# Fitting a nanobody to the helical face of a MarR regulator

A surface that mixes hydrocarbon with charge poses a double problem: a binder must cover the greasy patches without stranding the charged groups beside them. The site studied here, on a MarR family winged helix-turn-helix transcriptional regulator from Microbacterium, was such a surface, with helices presenting leucines and valines among arginines and acidic residues. Nothing below was measured, and every structure and effect is a computed prediction.

Target sequence: MTSDTSSDHDLLFLSENPSWLLTRARHRAHQLVTEHLDAVGARRHHLRVLSVLVEHGPLPQVTIGQLAELDRADLSVAIDELEAEAIVARQPDPADGRRKIVRITDDGRTRVTQIGAALRAAQDELLAPLNLDERESFVAALRKLQP

Starting nanobody (VHH): QVQLQESGGGLVQAGGSLRLSCAASERTDDINIFGWFRQGPGKEREFAAAINLIFYKTYYADSVKGRFTISRDNDKNTVYLQMNSLKPDDTAVYYCAAAKVLLAKEYYDGEGYDYWGQGTQVTVSS

Folding the sequences together gives this model.
Amino acid sequence: MTSDTSSDHDLLFLSENPSWLLTRARHRAHQLVTEHLDAVGARRHHLRVLSVLVEHGPLPQVTIGQLAELDRADLSVAIDELEAEAIVARQPDPADGRRKIVRITDDGRTRVTQIGAALRAAQDELLAPLNLDERESFVAALRKLQP
Amino acid sequence: QVQLQESGGGLVQAGGSLRLSCAASERTDDINIFGWFRQGPGKEREFAAAINLIFYKTYYADSVKGRFTISRDNDKNTVYLQMNSLKPDDTAVYYCAAAKVLLAKEYYDGEGYDYWGQGTQVTVSS
């Protein structure tokens, strides 16, 4: 029970409601990230797969899907696309030849740098209205809201 | 060629705080990883903290977790190490290091870092 006001139809208060403000900010963040990734020819699902591999190193494909929160079809397409560009490579798992281990290649390390620059530019643009202290407070507040 | 400049070291009493800074000499679009290493008297250099600027992921040695915080200044090519609740055992020369990309456990290994600062002395007195 989160609604103390019971003012279900007062749209003026929605514009100042924290959950609505978060929704609008999320939309802006998504738009900026999409624009900057598009400018370097990157896809959002590529970002999800690569972020998992940067953090965890080589992993079975099924594990990447779990960590990246991608369904099997989207994951398969993303990894196929990344492999076709030589950004990642698949190899049989030495412990279980029926499984594939996915890793970032040397070309992939370069690609992560390019994608990283685009993502930083999007984040800088999103956060430009905030001064340094506000940015630190904002991130800290968001972290407290995580389950 | 990237050059790293540390600052903010000094003498502080146990329980106190210091904030170290590491500034890169030029644009760092290719540099996505910053790390802090330290070398205490008679000890080998050891990992303290690192940040991945692409995904804003931070890494800490067990000995500093909860006391040290690494962060970035988005308007400058500067990263910070906020050191709270300092202990005499934290006395060391602190080095900033940087790399283009590091994966997984490479963050903890100094050999993976391509650029190093000159170091700044932190002394924690009783």
């Amino acid at each position: 029970m989160t609604s103390d006001t019971s003012s279900d139809h007062d749209l003026l208060f929605l514009s100042e409601n924290p959950s609505w403000l978060l929704t609008r900010a999320r939309h802006r963040a998504h738009q900026l990230v999409t624009e900057h990734l598009d400018a370097v020819g990157a896809r959002r699902h590529h970002l999800r797969v690569l972020s998992v591999l940067v953090e965890h190193g080589p992993l079975p494909q099924v594990t990447i899907g779990q960590l990246a929160e991608l369904d099997r079809a989207d994951l398969s397409v993303a990894i196929d696309e990344l492999e076709a560009e030589a950004i990642v490579a698949r190899q049989p798992d030495p412990a279980d030849g029926r499984r594939k281990i996915v890793r970032i290649t040397d070309d992939g390390r370069t690609r992560v740098t390019q994608i990283g620059a685009a993502l930083r530019a999007a984040q800088d643009e999103l956060l430009a209205p905030l001064n340094l202290d506000e940015r630190e407070s904002f991130v800290a507040a968001l972290r407290k809201l995580q389950p | 060629q990237v050059q790293l400049q540390e600052s903010g070291g000094g003498l502080v009493q146990a329980g106190g705080s210091l904030r170290l800074s590491c500034a890169a000499s030029e644009r760092t679009d290719d540099i996505n990883i910053f790390g802090w290493f330290r070398q205490g008297p008679g000890k080998e250099r050891e990992f303290a903290a690192a940040i991945n600027l692409i995904f804003y992921k931070t890494y800490y040695a067990d000995s500093v977790k909860g006391r040290f915080t690494i962060s970035r200044d988005n308007d400058k090519n500067t990263v910070y190490l906020q050191m709270n609740s300092l202990k005499p055992d934290d006395t060391a020369v602190y080095y900033c290091a940087a790399a283009k990309v590091l994966l997984a456990k490479e963050y903890y290994d100094g050999e993976g870092y391509d650029y190093w600062g000159q170091g700044t002395q932190v002394t924690v007195s009783s």

Residues are numbered sequentially along each chain, not by an antibody scheme. In the starting model, the binder's CDR2 lay against target Leu47, Val54 and Val112, and its CDR3 met target Val54 and Arg109. CDR1 reached target Arg120, while the framework paired with target Arg135 and Glu136. Each candidate carried one or more replacements in the binder and was compared with the best design so far, the current lead.

## CDR3 and CDR2 around target Val54

Modeling suggested that, upon the replacement L103I, the binder gained affinity for the target. Like the leucine before it, Ile103 in CDR3 packed against target Val54, Ile104 and Arg109. Isoleucine branches closer to the backbone and may have fitted this largely nonpolar patch better. Farther away, binder Asp75 met target Leu132, and binder Asp73 came near the like charge of target Glu136. This candidate became the current lead.

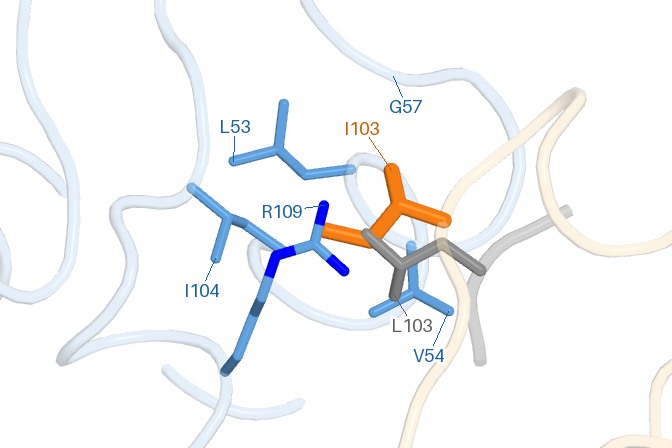
L103I near target Val54, Ile104 and Arg109, with the old side chain in gray, the new one in orange and target residues in blue. Only one of the repeated predictions is pictured each time, with dashes for its possible hydrogen bonds; only those that persist from model to model count as bonds in the text.

The binder was next changed by N52E in CDR2, with no net effect on predicted binding. Asn52 had only grazed target Val54, and the glutamate found no lasting partner. Binder Lys57 gained a hydrogen bond to target Ser51, to no evident benefit, and the lead stayed as it was.

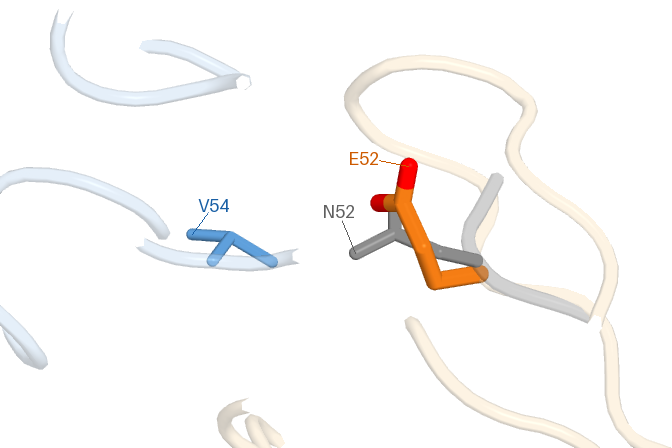
N52E beside target Val54.

The binder bearing N32S, Y59S and L102F underperformed the current lead by a wide margin in the predictions, and no reliable complex emerged. Asn32 in CDR1 had hydrogen-bonded to target Arg120, which a shorter serine might not reach. Tyr59 in CDR2 had only skimmed target Glu55, as Leu102 in CDR3 had target Val54 and Arg109. No single replacement could be blamed.

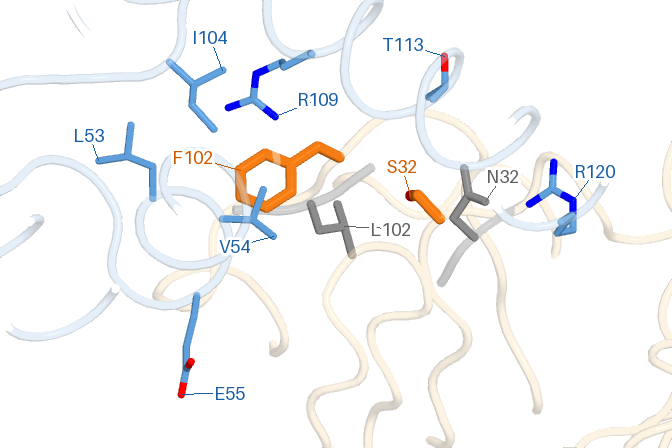
L102F and N32S laid onto the lead's pose, with target Val54, Arg109 and Arg120 among the residues drawn.

Computationally, the binder carrying N52E, K100R and A104G bound favorably compared with the current lead. Gly104 in CDR3 kept alanine's backbone-to-backbone hydrogen bond with target Val54 but gave up its packing on target His56. Glu52 hardly met the target, and Arg100 held no persistent contact. Binder Tyr59 settled against target Glu55, while binder Ile103 left target Val54. Glycine may have eased the loop's approach, but its contribution was not isolated. All three replacements were carried forward.

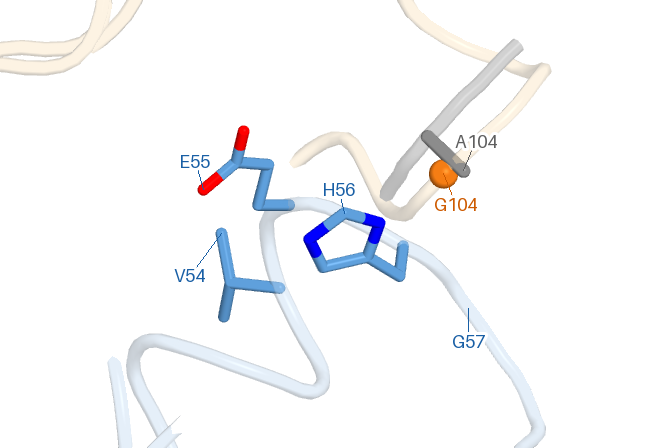
A104G beside target Val54, Glu55, His56 and Gly57.

## Target Arg120, Arg109 and the helix end at His56

Upon R27N in CDR1, modeling suggested that the binder retained its affinity. Arg27 had only brushed target Arg120, and asparagine made no sustained contact, so little seemed to be at stake. The replacement was not kept.

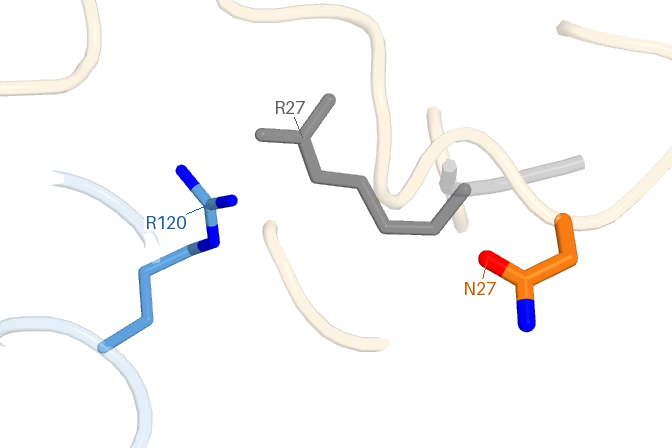
R27N near target Arg120.

The replacement V101E in CDR3 brought a severe predicted impairment of binding. Val101 had packed on target Arg109, and with glutamate the complex could not be modeled with confidence. An acid beside an arginine looks attractive, but much of an arginine side chain is hydrocarbon. This position probably needed a compact nonpolar group more than an opposite charge.

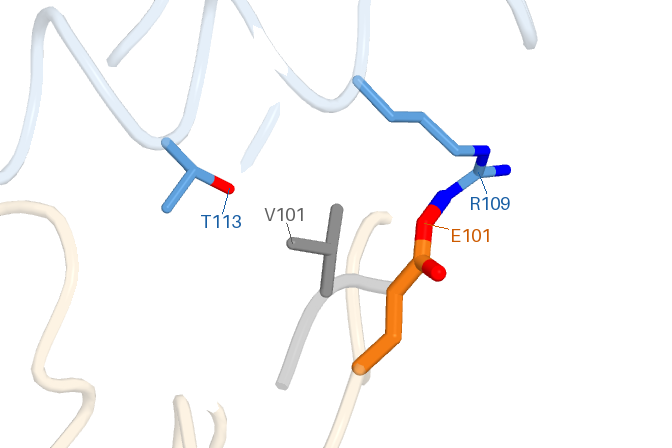
V101E near target Arg109 and Thr113.

The candidate bearing G104N was predicted to fall far short of the current lead. Asn104 kept the backbone bond to target Val54, added a hydrogen bond to the backbone of target His56, and packed on target His56 and Gly57. Binder Ile103 regained target Val54, but binder Tyr59 lost target Glu55 and binder Tyr107 lost target Val54. Making room for the side chain may have cost more than its new contacts returned.

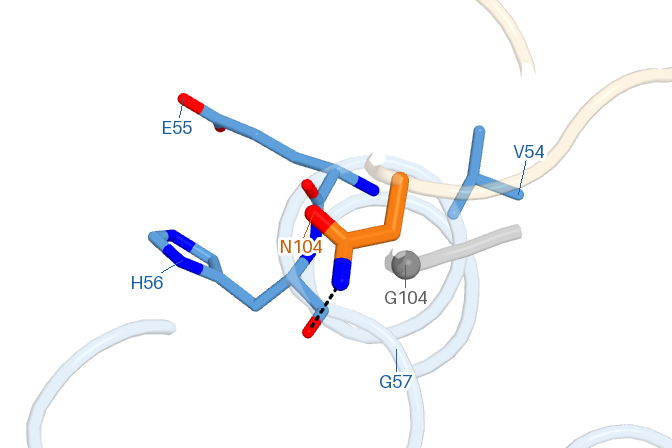
G104N beside target Val54, His56 and Gly57.

In the calculations, the binder carrying Y107R in CDR3 bound more favorably than the current lead. Tyrosine had rested on target Val54, whereas arginine hydrogen-bonded to the backbone of target Val54 and Glu55 and packed along Glu55. Backbone carbonyls at the end of a helix often lack partners, so a long, positively charged donor plausibly suited this spot. Binder Glu52 and Ile103 also closed on target Val54, although Ile103 lost target Ile104. This candidate became the lead.

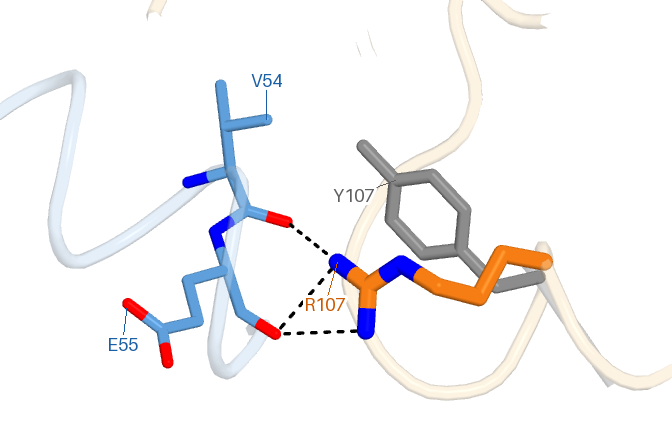
Y107R beside target Val54 and Glu55.

Modeling suggested that V101Y cost the binder much of its affinity. Valine had packed on target Arg109 and Val112, while tyrosine kept Val112 but exchanged Arg109 for Val54. Salt bridges from binder Arg27 to target Asp124 and from binder Asp29 to target Arg120 also disappeared. The ring may have shifted the binder, which again pointed to a compact nonpolar residue here.

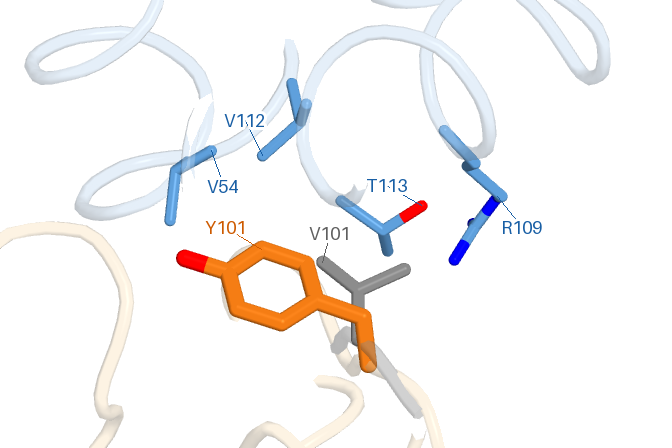
V101Y among target Val54, Arg109, Val112 and Thr113.

## The polar contacts around target Glu55

The binder was then changed by E52L, Y59N and G104W, and predicted binding was badly impaired, with no credible docked arrangement. In the lead, binder Glu52 and Tyr59 packed on target Val54 and Glu55, respectively, and Gly104 bonded to the backbone of target Val54. Tryptophan at so close an approach was a reasonable suspect, but the three effects could not be separated.

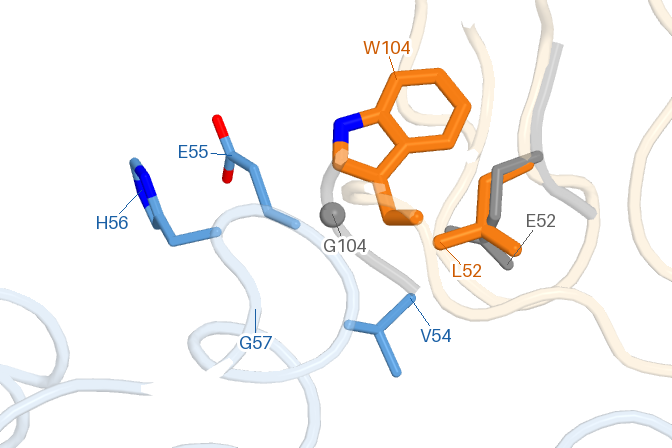
G104W and E52L laid onto the lead's pose near target Val54, Glu55, His56 and Gly57.

The binder bearing K57L, R100N and E106W was predicted to underperform the current lead greatly, and its placement on the target was uncertain. Lys57 in CDR2 had formed a salt bridge with target Glu55 and a hydrogen bond with target Ser51. Glu106 in CDR3 had paired with target Arg109, while Arg100 only skirted target Thr110 and Thr113. Leucine and tryptophan could not supply those ion pairs, a likely explanation, though neither replacement was tested alone.

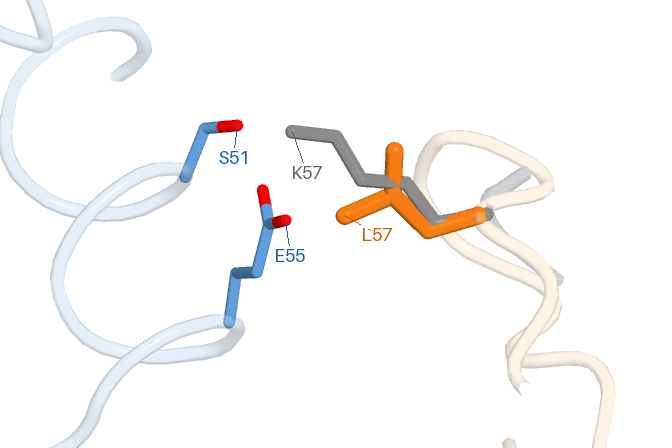
K57L laid onto the lead's pose beside target Ser51 and Glu55.

## The nonpolar face and its margins

Computationally, the binder carrying Y56F in CDR2 bound comparably to the current lead. Either ring made only glancing contact with target Arg120 and Gln123, so the hydroxyl appeared dispensable. Binder Arg27 lost its salt bridge and binder Phe55 lost target Leu47, without a clear penalty. Tyrosine stayed in the lead.

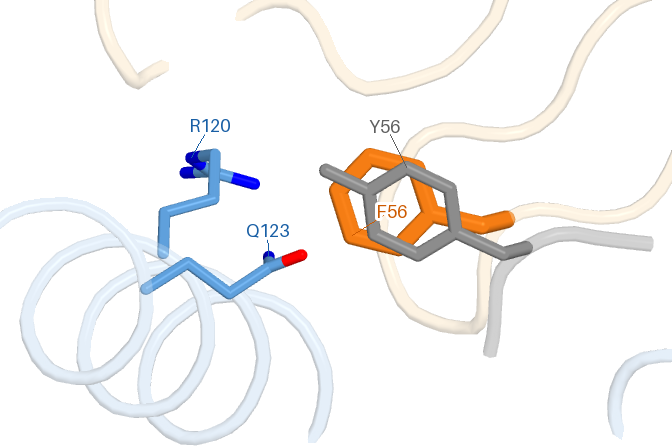
Y56F near target Arg120 and Gln123.

With F55S in CDR2, modeling indicated a large loss of affinity. Phenylalanine had covered target Leu47, Leu50, Ser51 and Val54, whereas serine made no lasting contact. Binder Asn32, Glu52 and Tyr59 also lost their partners, and a new backbone bond from binder Thr28 to target Arg120 did not compensate. The ring probably served as a hydrophobic anchor that positioned other contacts too.

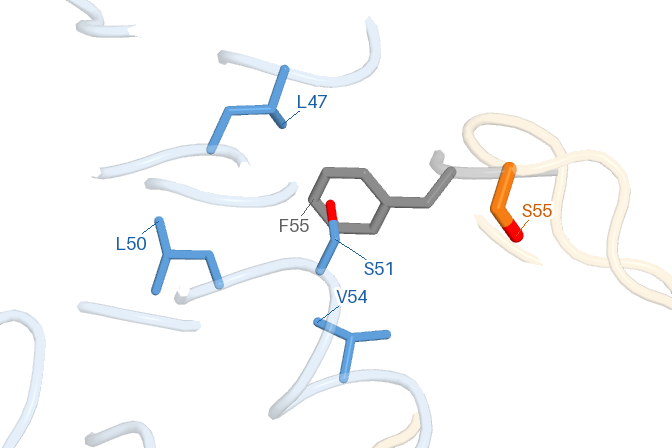
F55S facing target Leu47, Leu50, Ser51 and Val54.

The replacement L102A in CDR3 had no net effect on computed binding. Leucine had lain at the fringe of target Val54 and Arg109, and alanine still grazed Val54. Binder Phe55 lost target Leu47, but the leucine's bulk seemed to contribute little. The lead was unchanged.

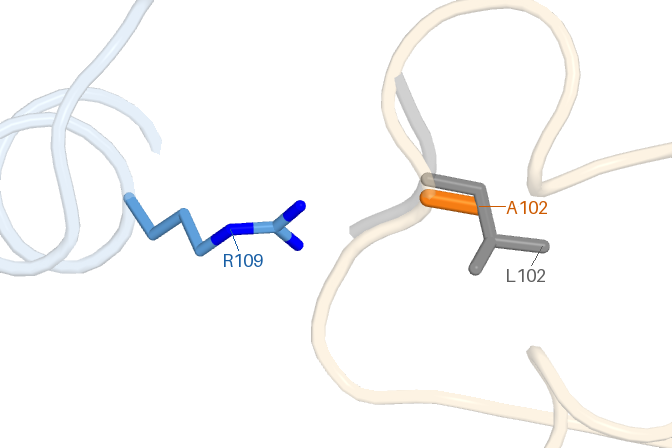
L102A near target Arg109.

The candidate bearing G104T underperformed the current lead in the predictions. Threonine packed on target Gly57 but lost the backbone bond to target Val54. Binder Glu52 also left target Val54 and binder Val101 left target Arg109, although binder Ile103 regained target Ile104. As with asparagine, a side chain here seemed to disturb the surrounding fit.

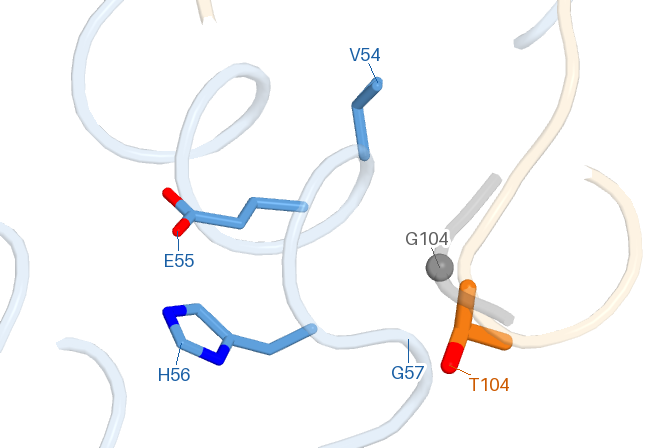
G104T beside target Val54, His56 and Gly57.

The binder carrying I54F, Y56G and G104N was computed to bind far less favorably than the current lead. In CDR2, Phe54 kept isoleucine's contacts with target Val112 and Gly116 and added target Leu47, Leu50, Ser51 and Ile115. Its neighbor Phe55 lost target Leu50 and Val54, as though the rings competed for space. Gly56 had no steady partner, and Asn104 again bonded to the backbone of target Val54 and His56. Since G104N alone had fared very poorly in an earlier lead, the CDR2 replacements could not be judged individually.

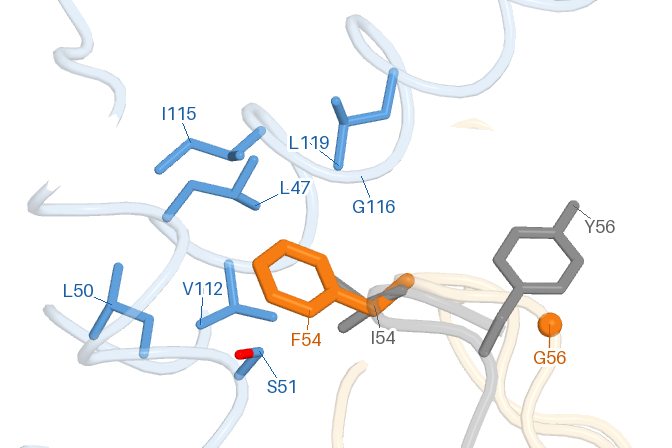
I54F and Y56G, with target Leu47, Leu50, Val112 and Ile115 among the residues drawn.

Modeling suggested that, upon L53F in CDR2, the binder retained its affinity. Both side chains only brushed target Arg120, so the ring found little to cover. Binder Arg27 and Asp29 lost their salt bridges and binder Glu52 left target Val54, with no clear net cost. The replacement was not adopted.

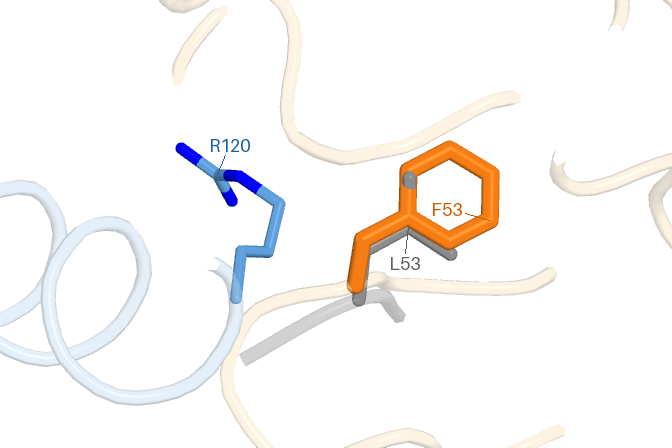
L53F near target Arg120.

The binder was changed by L102W, and a marked impairment of predicted binding followed. Tryptophan, like leucine, made only slight contact with target Val54 and Arg109, while binder Glu52 lost target Val54 and binder Asp75 lost target Leu132. These contacts did not explain so large a drop. Since alanine had been tolerated, the bulky ring may have distorted the loop.

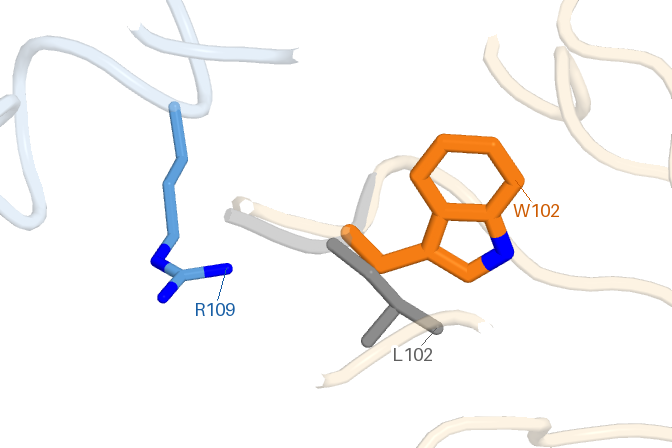
L102W near target Arg109.

## The interface as a whole

The best design overall was the lead established by Y107R, which also carried N52E, K100R, L103I and A104G. It was predicted to bind far better than the starting nanobody, with a confidently modeled interface.

Final nanobody: QVQLQESGGGLVQAGGSLRLSCAASERTDDINIFGWFRQGPGKEREFAAAIELIFYKTYYADSVKGRFTISRDNDKNTVYLQMNSLKPDDTAVYYCAAARVLIGKERYDGEGYDYWGQGTQVTVSS

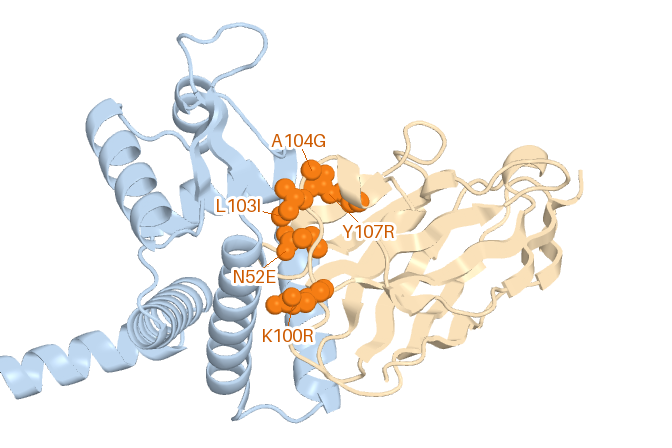
The whole final complex, with the target in pale blue, the binder in pale orange and the side chains that differ from the start as orange spheres.

The predictions favored a nonpolar center on the binder: aromatic Phe55 over target Leu47, Leu50 and Val54, compact Val101 against target Arg109 and Val112, and Ile103 against target Val54 and Arg109. At the helix end, they favored glycine at binder position 104, bonded backbone to backbone with target Val54, and arginine at 107 to donate hydrogen bonds to the target backbone.

The favored designs also kept binder Ile54 on target Val112 and Gly116, along with complementary polar pairs: binder Lys57 with target Glu55, binder Glu106 with target Arg109, and binder Asn32 with target Arg120. None of these binder residues was replaced alone, so their individual importance remained uncertain. Binder positions 27, 52, 53 and 56 tolerated the single replacements tried. The predictions argued against a small polar residue at 55, an acid or a large ring at 101, tryptophan at 102, and asparagine or threonine at 104, even where the new side chain added contacts of its own.